# Side-chain replacements in a minibinder against RraB

The target is the ribonuclease E inhibitor RraB from Pyxidicoccus.

Target sequence: MSGKAGSDSTPAVVAEALALRELLQSTANPSTPHCFQHYLYFPSRDVGTAVAQQLQARGFTVESRLGADGVNWLVLASHHLPLEPRIVEAARSSLEQLAREHGGEYDGWEAAPVTE

Starting binder: QPLSIRVELRRFEASSLAEAAALLRARGVDVSALDLGIYGDVIDVIATLIRIRDLRTGEELTAVYLRIRPRDADGREQTRDVFRPLDAARRLRR

A model of the two together, with the target as the first chain:
């Protein structure tokens, strides 16, 4: 089934639109950058640490550790983005592709404003 | 307090609605709220569980996005995309 999976981004776009609307409604300054932390899971430590190193080289702040299920390897990759749908979508799509290329899965993101 | 949001995305591929329901139920979804019986027989379904949580308050919205390939009466394959918010009334009131 290679080559078919992962081409449907519609659910992620819907979730992002809902979440970004809430973030925009809560901020006084819509230009405030937010720290986006992306959740990636991989089937082994070796694969996960290789991906973490690649993301660090691309400028992400990365944490890499065994996930809570005790089986999958978690990579948490953080960077700063504006609350702009096209920019958030591009970042997520790039990380989904990276995870898929290494046999892993993308599990969404967390975001909060960078400055007090 | 500034808003902090967690967006969870969990994707399941299934060859039947019963299988999709079981996978969603294993993640705590009340599948009876999805009214899956209206779709009949299917070729396959891709289900995405979406959870959006306000980390300040713990308030959570749950939705399921379904991509369904139903088998219609002519045997034609037709993809349907269905978004099922499970807390739509609360979201609208907020």
């Amino acid at each position: 089934m290679s080559g078919k999976a992962g081409s449907d981004s519609t659910p992620a776009v819907v979730a992002e639109a809902l979440a970004l609307r809430e973030l925009l409604q809560s901020t006084a300054n819509p230009s405030t950058p937010h720290c986006f932390q992306h959740y990636l899971y991989f089937p082994s430590r070796d694969v996960g640490t290789a991906v973490a190193q690649q993301l660090q080289a691309r400028g992400f702040t990365v944490e890499s550790r065994l996930g809570a299920d005790g089986v999958n390897w978690l990579v948490l990759a953080s960077h700063h983005l504006p609350l702009e749908p096209r920019i958030v979508e591009a970042a997520r799509s790039s990380l989904e592709q990276l995870a898929r290329e290494h046999g892993g899965e993308y599990d969404g993101w967390e975001a909060a404003p960078v400055t007090e | 307090q500034p808003l902090s949001i967690r967006v969870e995305l969990r994707r399941f591929e299934a060859s039947s609605l019963a299988e999709a329901a079981a996978l969603l139920r294993a993640r705590g979804v009340d599948v009876s709220a999805l009214d899956l019986g209206i779709y009949g027989d299917v070729i396959d379904v891709i289900a995405t569980l979406i959870r959006i949580r306000d980390l300040r308050t713990g308030e959570e919205l749950t939705a399921v996005y379904l991509r369904i390939r139903p088998r219609d009466a002519d045997g034609r394959e037709q993809t349907r995309d269905v978004f099922r918010p499970l807390d739509a009334a609360r979201r609208l009131r907020r």

All structures and binding effects here come from in silico modelling, not from measurement.

## Round 1: Glu13Met

Glu13Met leaves predicted binding essentially unchanged. Position 13 is on the binder's first strand, and neither the charged glutamate nor the hydrophobic methionine keeps a stable contact with the target. The pose shifts and binder Ile50 reaches target Pro11, but with no net benefit, so the starting design remains the baseline.

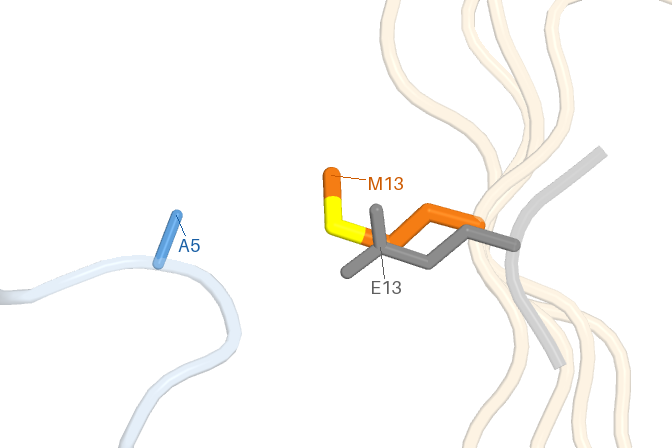
Glu13Met near target Ala5, with the old side chain in gray, the new one in orange and the target in blue. The close-ups each come from a single predicted structure, whose polar contacts are dashed; the discussion ignores those that don't recur across predictions.

## Round 2: Leu3His + Tyr65Asn

Leu3His + Tyr65Asn outperforms the baseline in silico. Neither original residue holds a steady contact, whereas the new loop residue His3 rests against target Ser26, and Asn65, on the third strand, meets target Pro11. The binder also repositions, bringing its Ile50 against that proline. This round alone cannot say which replacement helps, and both are carried forward.

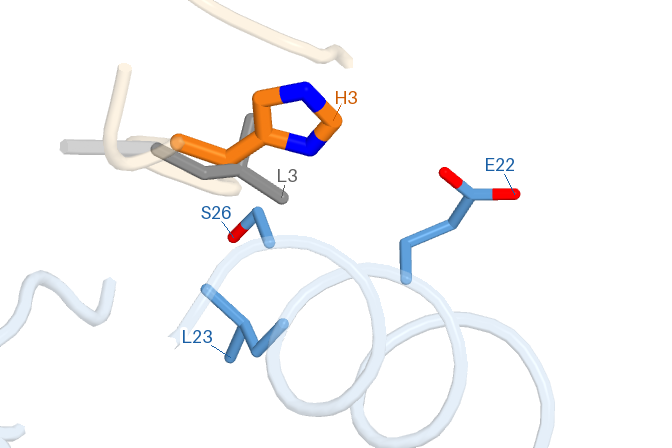
Leu3His beside target Glu22, Leu23 and Ser26.

## Round 3: Asn65Ala

With Asn65Ala, predicted binding is sharply reduced. Alanine still touches target Pro11, as asparagine does, but the pose moves. A lone methyl group may lack the reach or polarity to hold the third strand in place at the start of the target helix, although the contacts do not explain so large a loss. Asn65 stays.

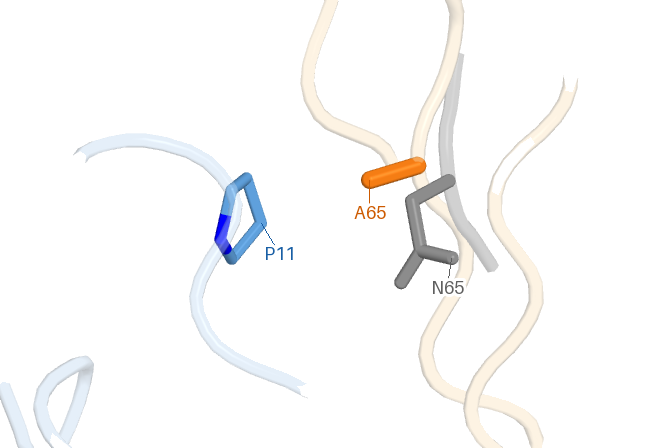
Asn65Ala next to target Pro11.

## Round 4: Leu9Phe

Leu9Phe underperforms in silico. On the binder's first strand, leucine contacts target Ala12. Phenylalanine keeps that contact and extends to target Arg92, Tyr106 and Gly108, while binder Ser4 gains a hydrogen bond to the backbone of target Ala111.

A wider footprint is not necessarily a better fit: the rigid ring may be harder to accommodate between the target's helix and strand. The baseline keeps Leu9.

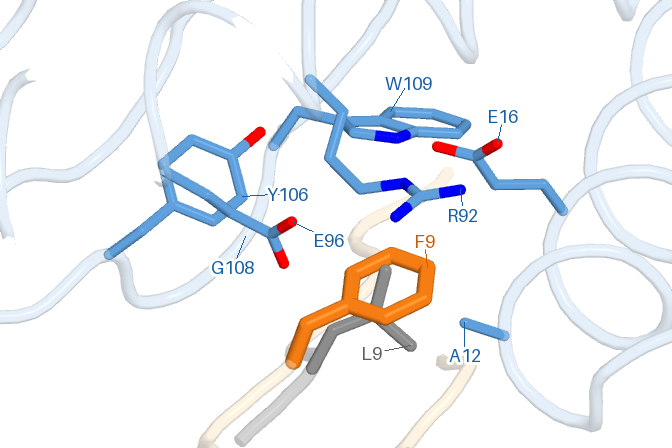
Leu9Phe among target residues including Ala12, Arg92, Tyr106 and Gly108.

## Round 5: Glu13Thr

Predicted binding is reduced by Glu13Thr. Neither side chain engages the target, and the only new contact is again the hydrogen bond from binder Ser4 to the backbone of target Ala111. Threonine generally suits a strand, so neither backbone preference nor the contacts account for the result. Glu13 is retained.

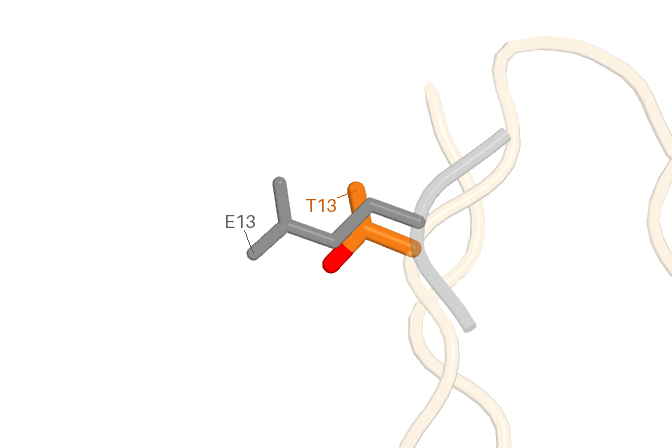
Glu13Thr, with the old binder superimposed on the new pose and no target residue near enough to show.

## Round 6: Ile50Leu

Ile50Leu reduces predicted binding. From the binder's second strand, isoleucine spans target Pro11 and Ala15. Leucine instead sits against target Ala15 and Leu18, about a turn farther along the helix. The pose shifts, and binder Pro2 loses touch with target Pro113.

These side chains are isomers, so shape is a likelier cause than hydrophobicity. Isoleucine branches closer to the backbone, which may suit both the strand and this patch of helix. Ile50 stays.

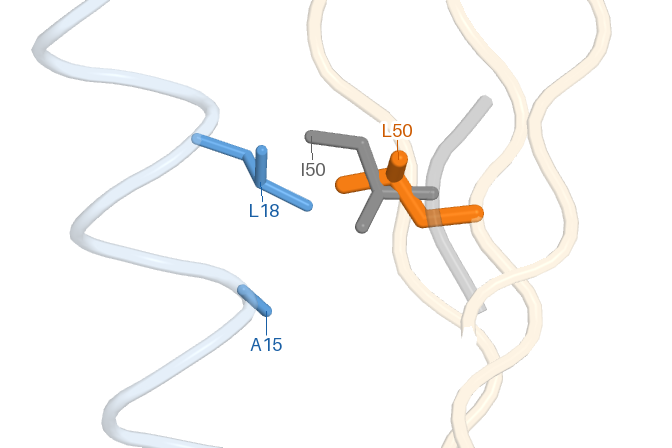
Ile50Leu against target Ala15 and Leu18, with the old binder overlaid on the new pose.

## Round 7: His3Leu

Predicted binding is improved by His3Leu, which restores the original residue. Histidine contacts only target Ser26, while leucine now lies against Glu22, Leu23 and Ser26 at the end of the target helix. An aliphatic side chain plausibly makes a better partner for the target's leucine and the nonpolar stem of its glutamate.

The new baseline differs from the start only by Tyr65Asn, which points to that replacement as the useful half of round 2.

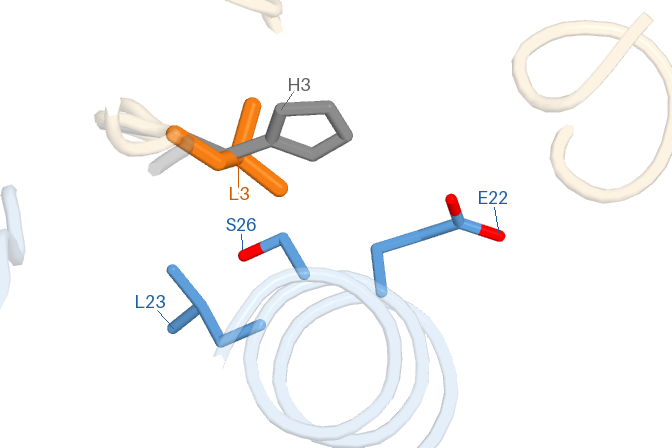
His3Leu facing target Glu22, Leu23 and Ser26.

## Round 8: Leu3Ile

In silico, Leu3Ile underperforms the baseline. Both residues touch target Glu22, Leu23 and Ser26, so the difference is not one of contact partners. Moving the branch toward the backbone may make the fit less snug or constrain the binder's loop. As at binder position 50, the two isomers are not interchangeable, and Leu3 is kept.

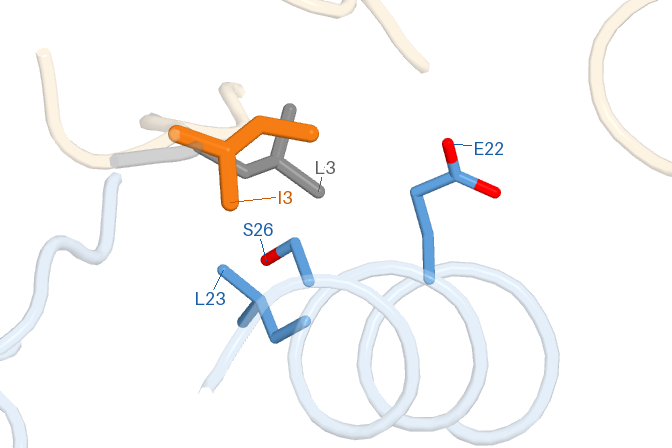
Leu3Ile alongside target Glu22, Leu23 and Ser26.

## Round 9: Asp54Asn + Asn65Tyr

Asp54Asn + Asn65Tyr underperforms by a wide margin in silico. Binder position 54, on the second strand, loses its negative charge but has no stable target contact in either form. Tyr65 keeps the contact with target Pro11 and adds a hydrogen bond to the backbone of target Ser9. Elsewhere, binder Ile52 gains target Ala19, while binder Leu3 loses target Glu22.

The cost could come from the charge change, the bulkier ring or both. Neither replacement is adopted.

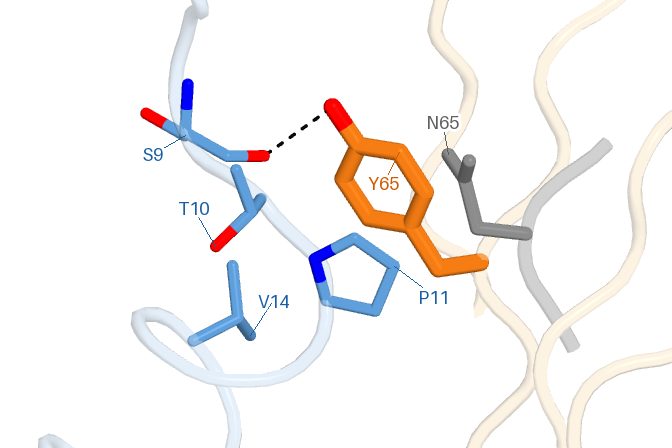
Asn65Tyr near target Ser9, Thr10, Pro11 and Val14.

## Round 10: Leu9Tyr + Ile52Val

With Leu9Tyr + Ile52Val, predicted binding is reduced. Tyr9 gives up leucine's contact with target Ala12 to lie against target Arg92, Glu96 and Tyr106, hydrogen bonding to the arginine. On the second strand, Val52 touches target Ala15 and Ala19, where isoleucine touches only Ala15.

Binder Arg11 also comes close to target Arg100, and repulsion between them could offset the new hydrogen bond. The two replacements cannot be separated here, and the baseline stands.

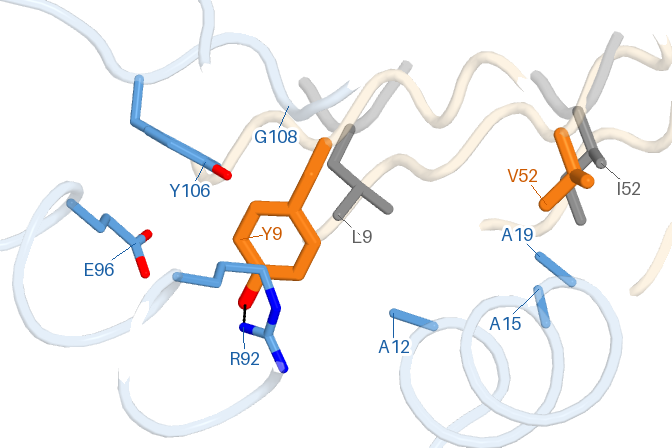
Leu9Tyr + Ile52Val with target residues including Ala12, Ala15, Ala19, Arg92, Glu96 and Tyr106.

## Round 11: Ile46Thr + Ile52Val

Ile46Thr + Ile52Val greatly reduces predicted binding. Both sites are on the binder's second strand. Position 46 makes no lasting target contact before or after, while Val52 only grazes target Ala15 and Ala19, replacing isoleucine's firmer contact with Ala15. Looser packing is a plausible cause, though a polar residue at 46 might also affect the binder's own fold. The pair is dropped.

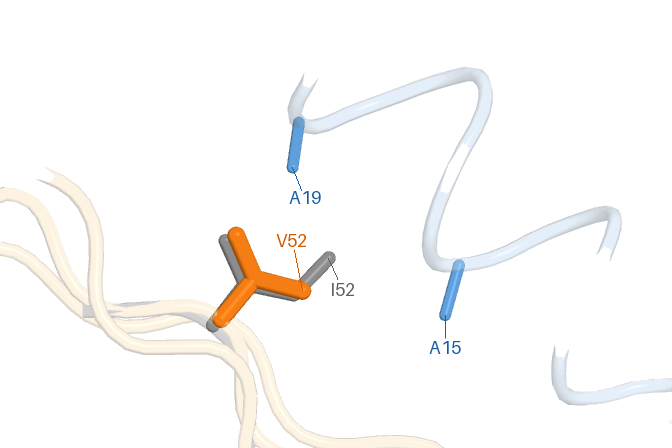
Ile52Val opposite target Ala15 and Ala19.

## Round 12: Ile52Val

On its own, Ile52Val strongly underperforms in silico. The contact with target Ala15 disappears, valine finds no steady substitute, and the pose changes. Alanine projects very little from a helix, so the binder probably needs isoleucine's extra carbon to reach it.

This replacement is enough to produce a loss like that in round 11. It also means round 10 cannot simply be blamed on Leu9Tyr, which may even have softened the loss. Ile52 remains.

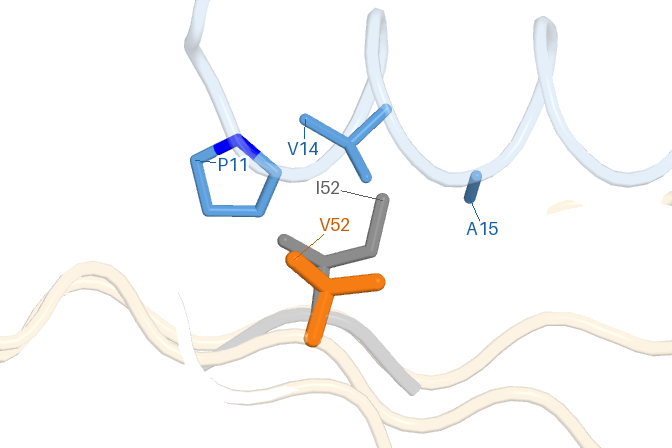
Ile52Val near target Pro11, Val14 and Ala15, with the old binder superimposed on the new pose.

## Round 13: Arg27Glu + Asp87Pro

With Arg27Glu + Asp87Pro, predicted binding is improved. Position 27 is in the binder's first helix and position 87 in a loop near its C-terminus, and neither holds a target contact before or after. The gain appears at binder Arg94, which settles against target Tyr41 and forms main-chain hydrogen bonds with target Ala68 and Asp69.

Proline restricts the backbone and might steer the tail toward the target, while the charge reversal at 27 could alter the binder's electrostatics. Neither is tested alone, so the credit belongs to the pair, and both enter the baseline.

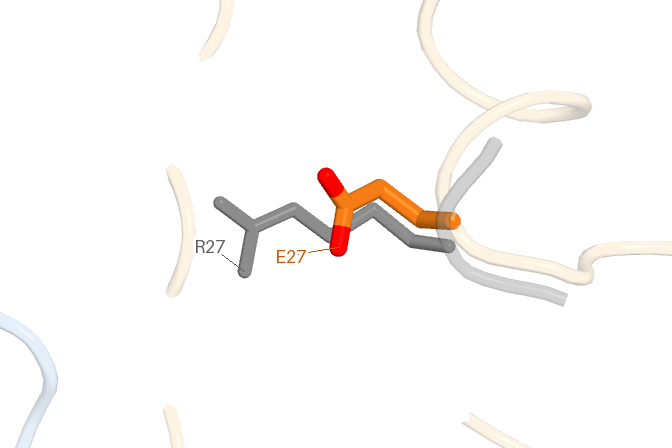
Arg27Glu, with no target residue close enough to appear.

## Round 14: Asn65Tyr

Asn65Tyr outperforms the baseline in silico. Where asparagine touches only target Pro11, tyrosine covers target Thr10, Pro11 and Val14, a largely nonpolar patch that should suit an aromatic ring.

The binder's first strand adjusts too. Its Ile5 trades target Glu22 for Trp109, and its Leu9 gains target Pro11 and Ala15 while losing a main-chain hydrogen bond to target Asp107. The salt bridge between binder Arg10 and target Glu105 also goes.

Tyr65 is carried forward. Asparagine is favored in the starting background, so the preference here seems to depend on the rest of the binder.

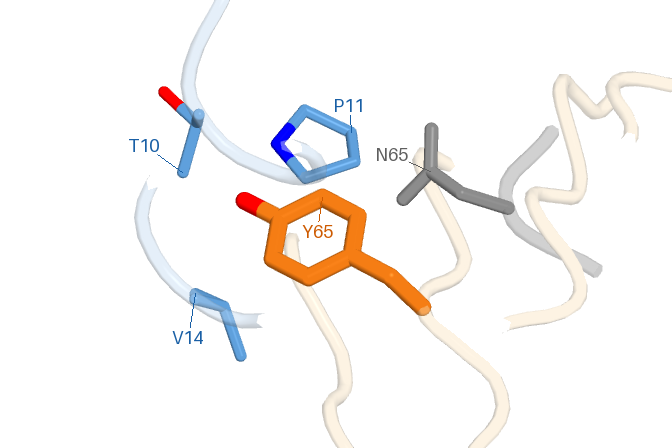
Asn65Tyr against target Thr10, Pro11 and Val14.

## Round 15: Pro85Ser

Predicted binding is greatly reduced by Pro85Ser. This position on the binder's fourth strand has no steady target contact with either residue, yet the pose shifts and binder Leu92 loses its backbone hydrogen bond to target Glu22. Proline's rigidity may help position the tail that follows it, something the more flexible serine would do less well. Pro85 is kept.

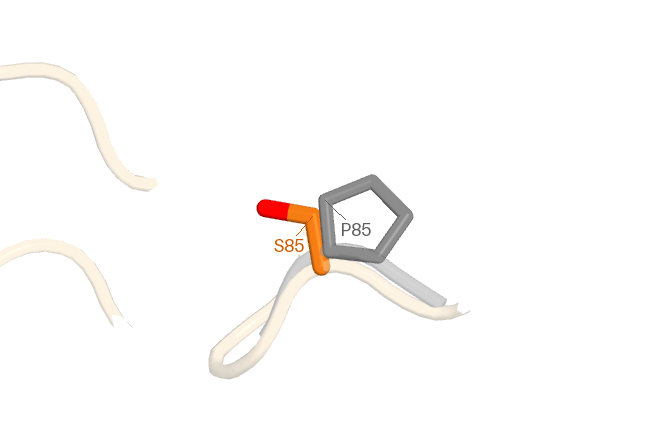
Pro85Ser, with no target residue within drawing range.

## Round 16: Ile46Thr + Pro85Ser

Ile46Thr + Pro85Ser underperforms in silico. Neither position engages the target before or after, but binder Arg91 loses its hydrogen bond to target Gln25, again consistent with a disturbed tail. The loss is smaller than with Pro85Ser alone, for reasons the contacts do not reveal. Both replacements are set aside.

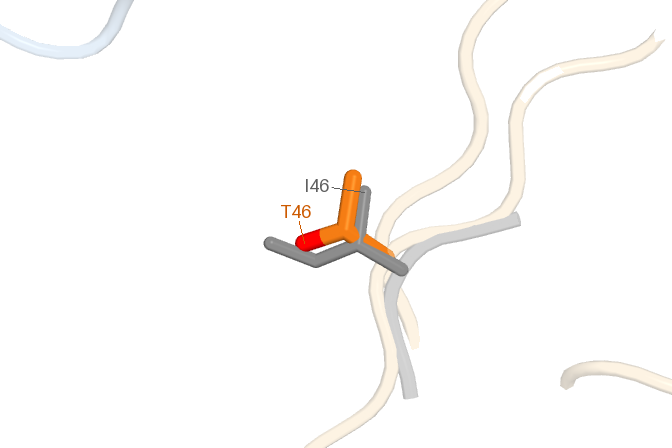
Ile46Thr, with no target residue nearby to show.

## Round 17: Glu13Thr

Tried on the current baseline, Glu13Thr again reduces predicted binding. Position 13 still makes no stable contact, but binder Leu9 loses target Ala15 and binder Tyr65 loses target Val14. Binder Arg91 also moves away from the like-charged target Arg21, which apparently does not make up for the lost packing. The effect looks indirect, and Glu13 stays.

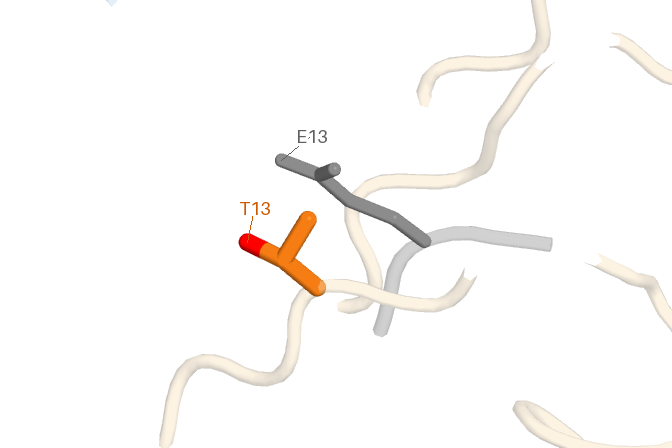
Glu13Thr, with no target residue close enough to draw.

## The resulting design

The best design overall is the baseline from round 14, which far outperforms the start in silico. With positions 3 and 65 back to their original residues, its only net change is Arg27Glu + Asp87Pro.

Final binder: QPLSIRVELRRFEASSLAEAAALLRAEGVDVSALDLGIYGDVIDVIATLIRIRDLRTGEELTAVYLRIRPRDADGREQTRDVFRPLPAARRLRR

Its interface is predicted with confidence, although the contacts made by binder Arg94 in round 13 are not among those it retains.

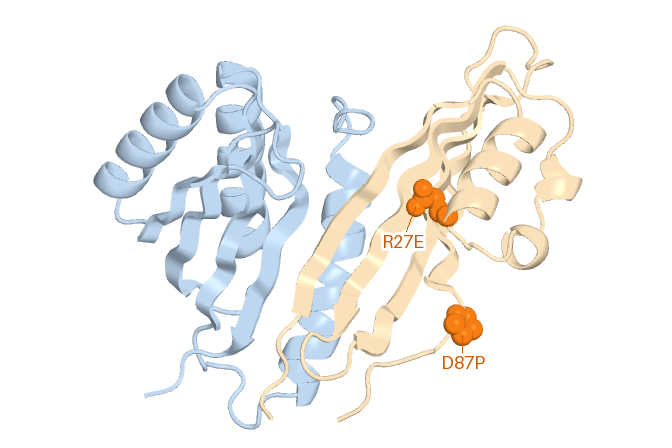
The whole final complex, with the target in pale blue, the binder in pale orange and the Arg27Glu + Asp87Pro side chains as orange spheres.

## What this target wants from a binder

The predictions favor a closely fitted nonpolar surface along the target helix from Thr10 to Ser26. Binder Tyr65 covers the beginning of that helix and Leu3 its end. Between them, binder Ile50 meets target Ala15, Ile52 meets target Leu18 and Ala19, and Phe83 meets target Val14 and Leu18. Shape matters: leucine is preferred at binder positions 3 and 9, and isoleucine at 50 and 52. Tyrosine is favored over asparagine at 65 once Glu27 and Pro87 are present.

Polar contacts border this surface in the model. Binder Ile5 and Val7 pair through their backbones with target Ala111 and Trp109, respectively. Binder Arg67 forms a salt bridge with target Asp8, and binder Arg91 and Leu92 hold the tail against target Glu22, with Arg91 also bonding to target Gln25. These positions are never varied, so their best side chains remain open.

The predictions argue against shortening binder position 52 to valine or 65 to alanine, swapping leucine and isoleucine at 3 or 50, and placing phenylalanine at 9. Away from the interface, they favor keeping Pro85, carrying Glu27 and Pro87 together, and avoiding threonine at 13.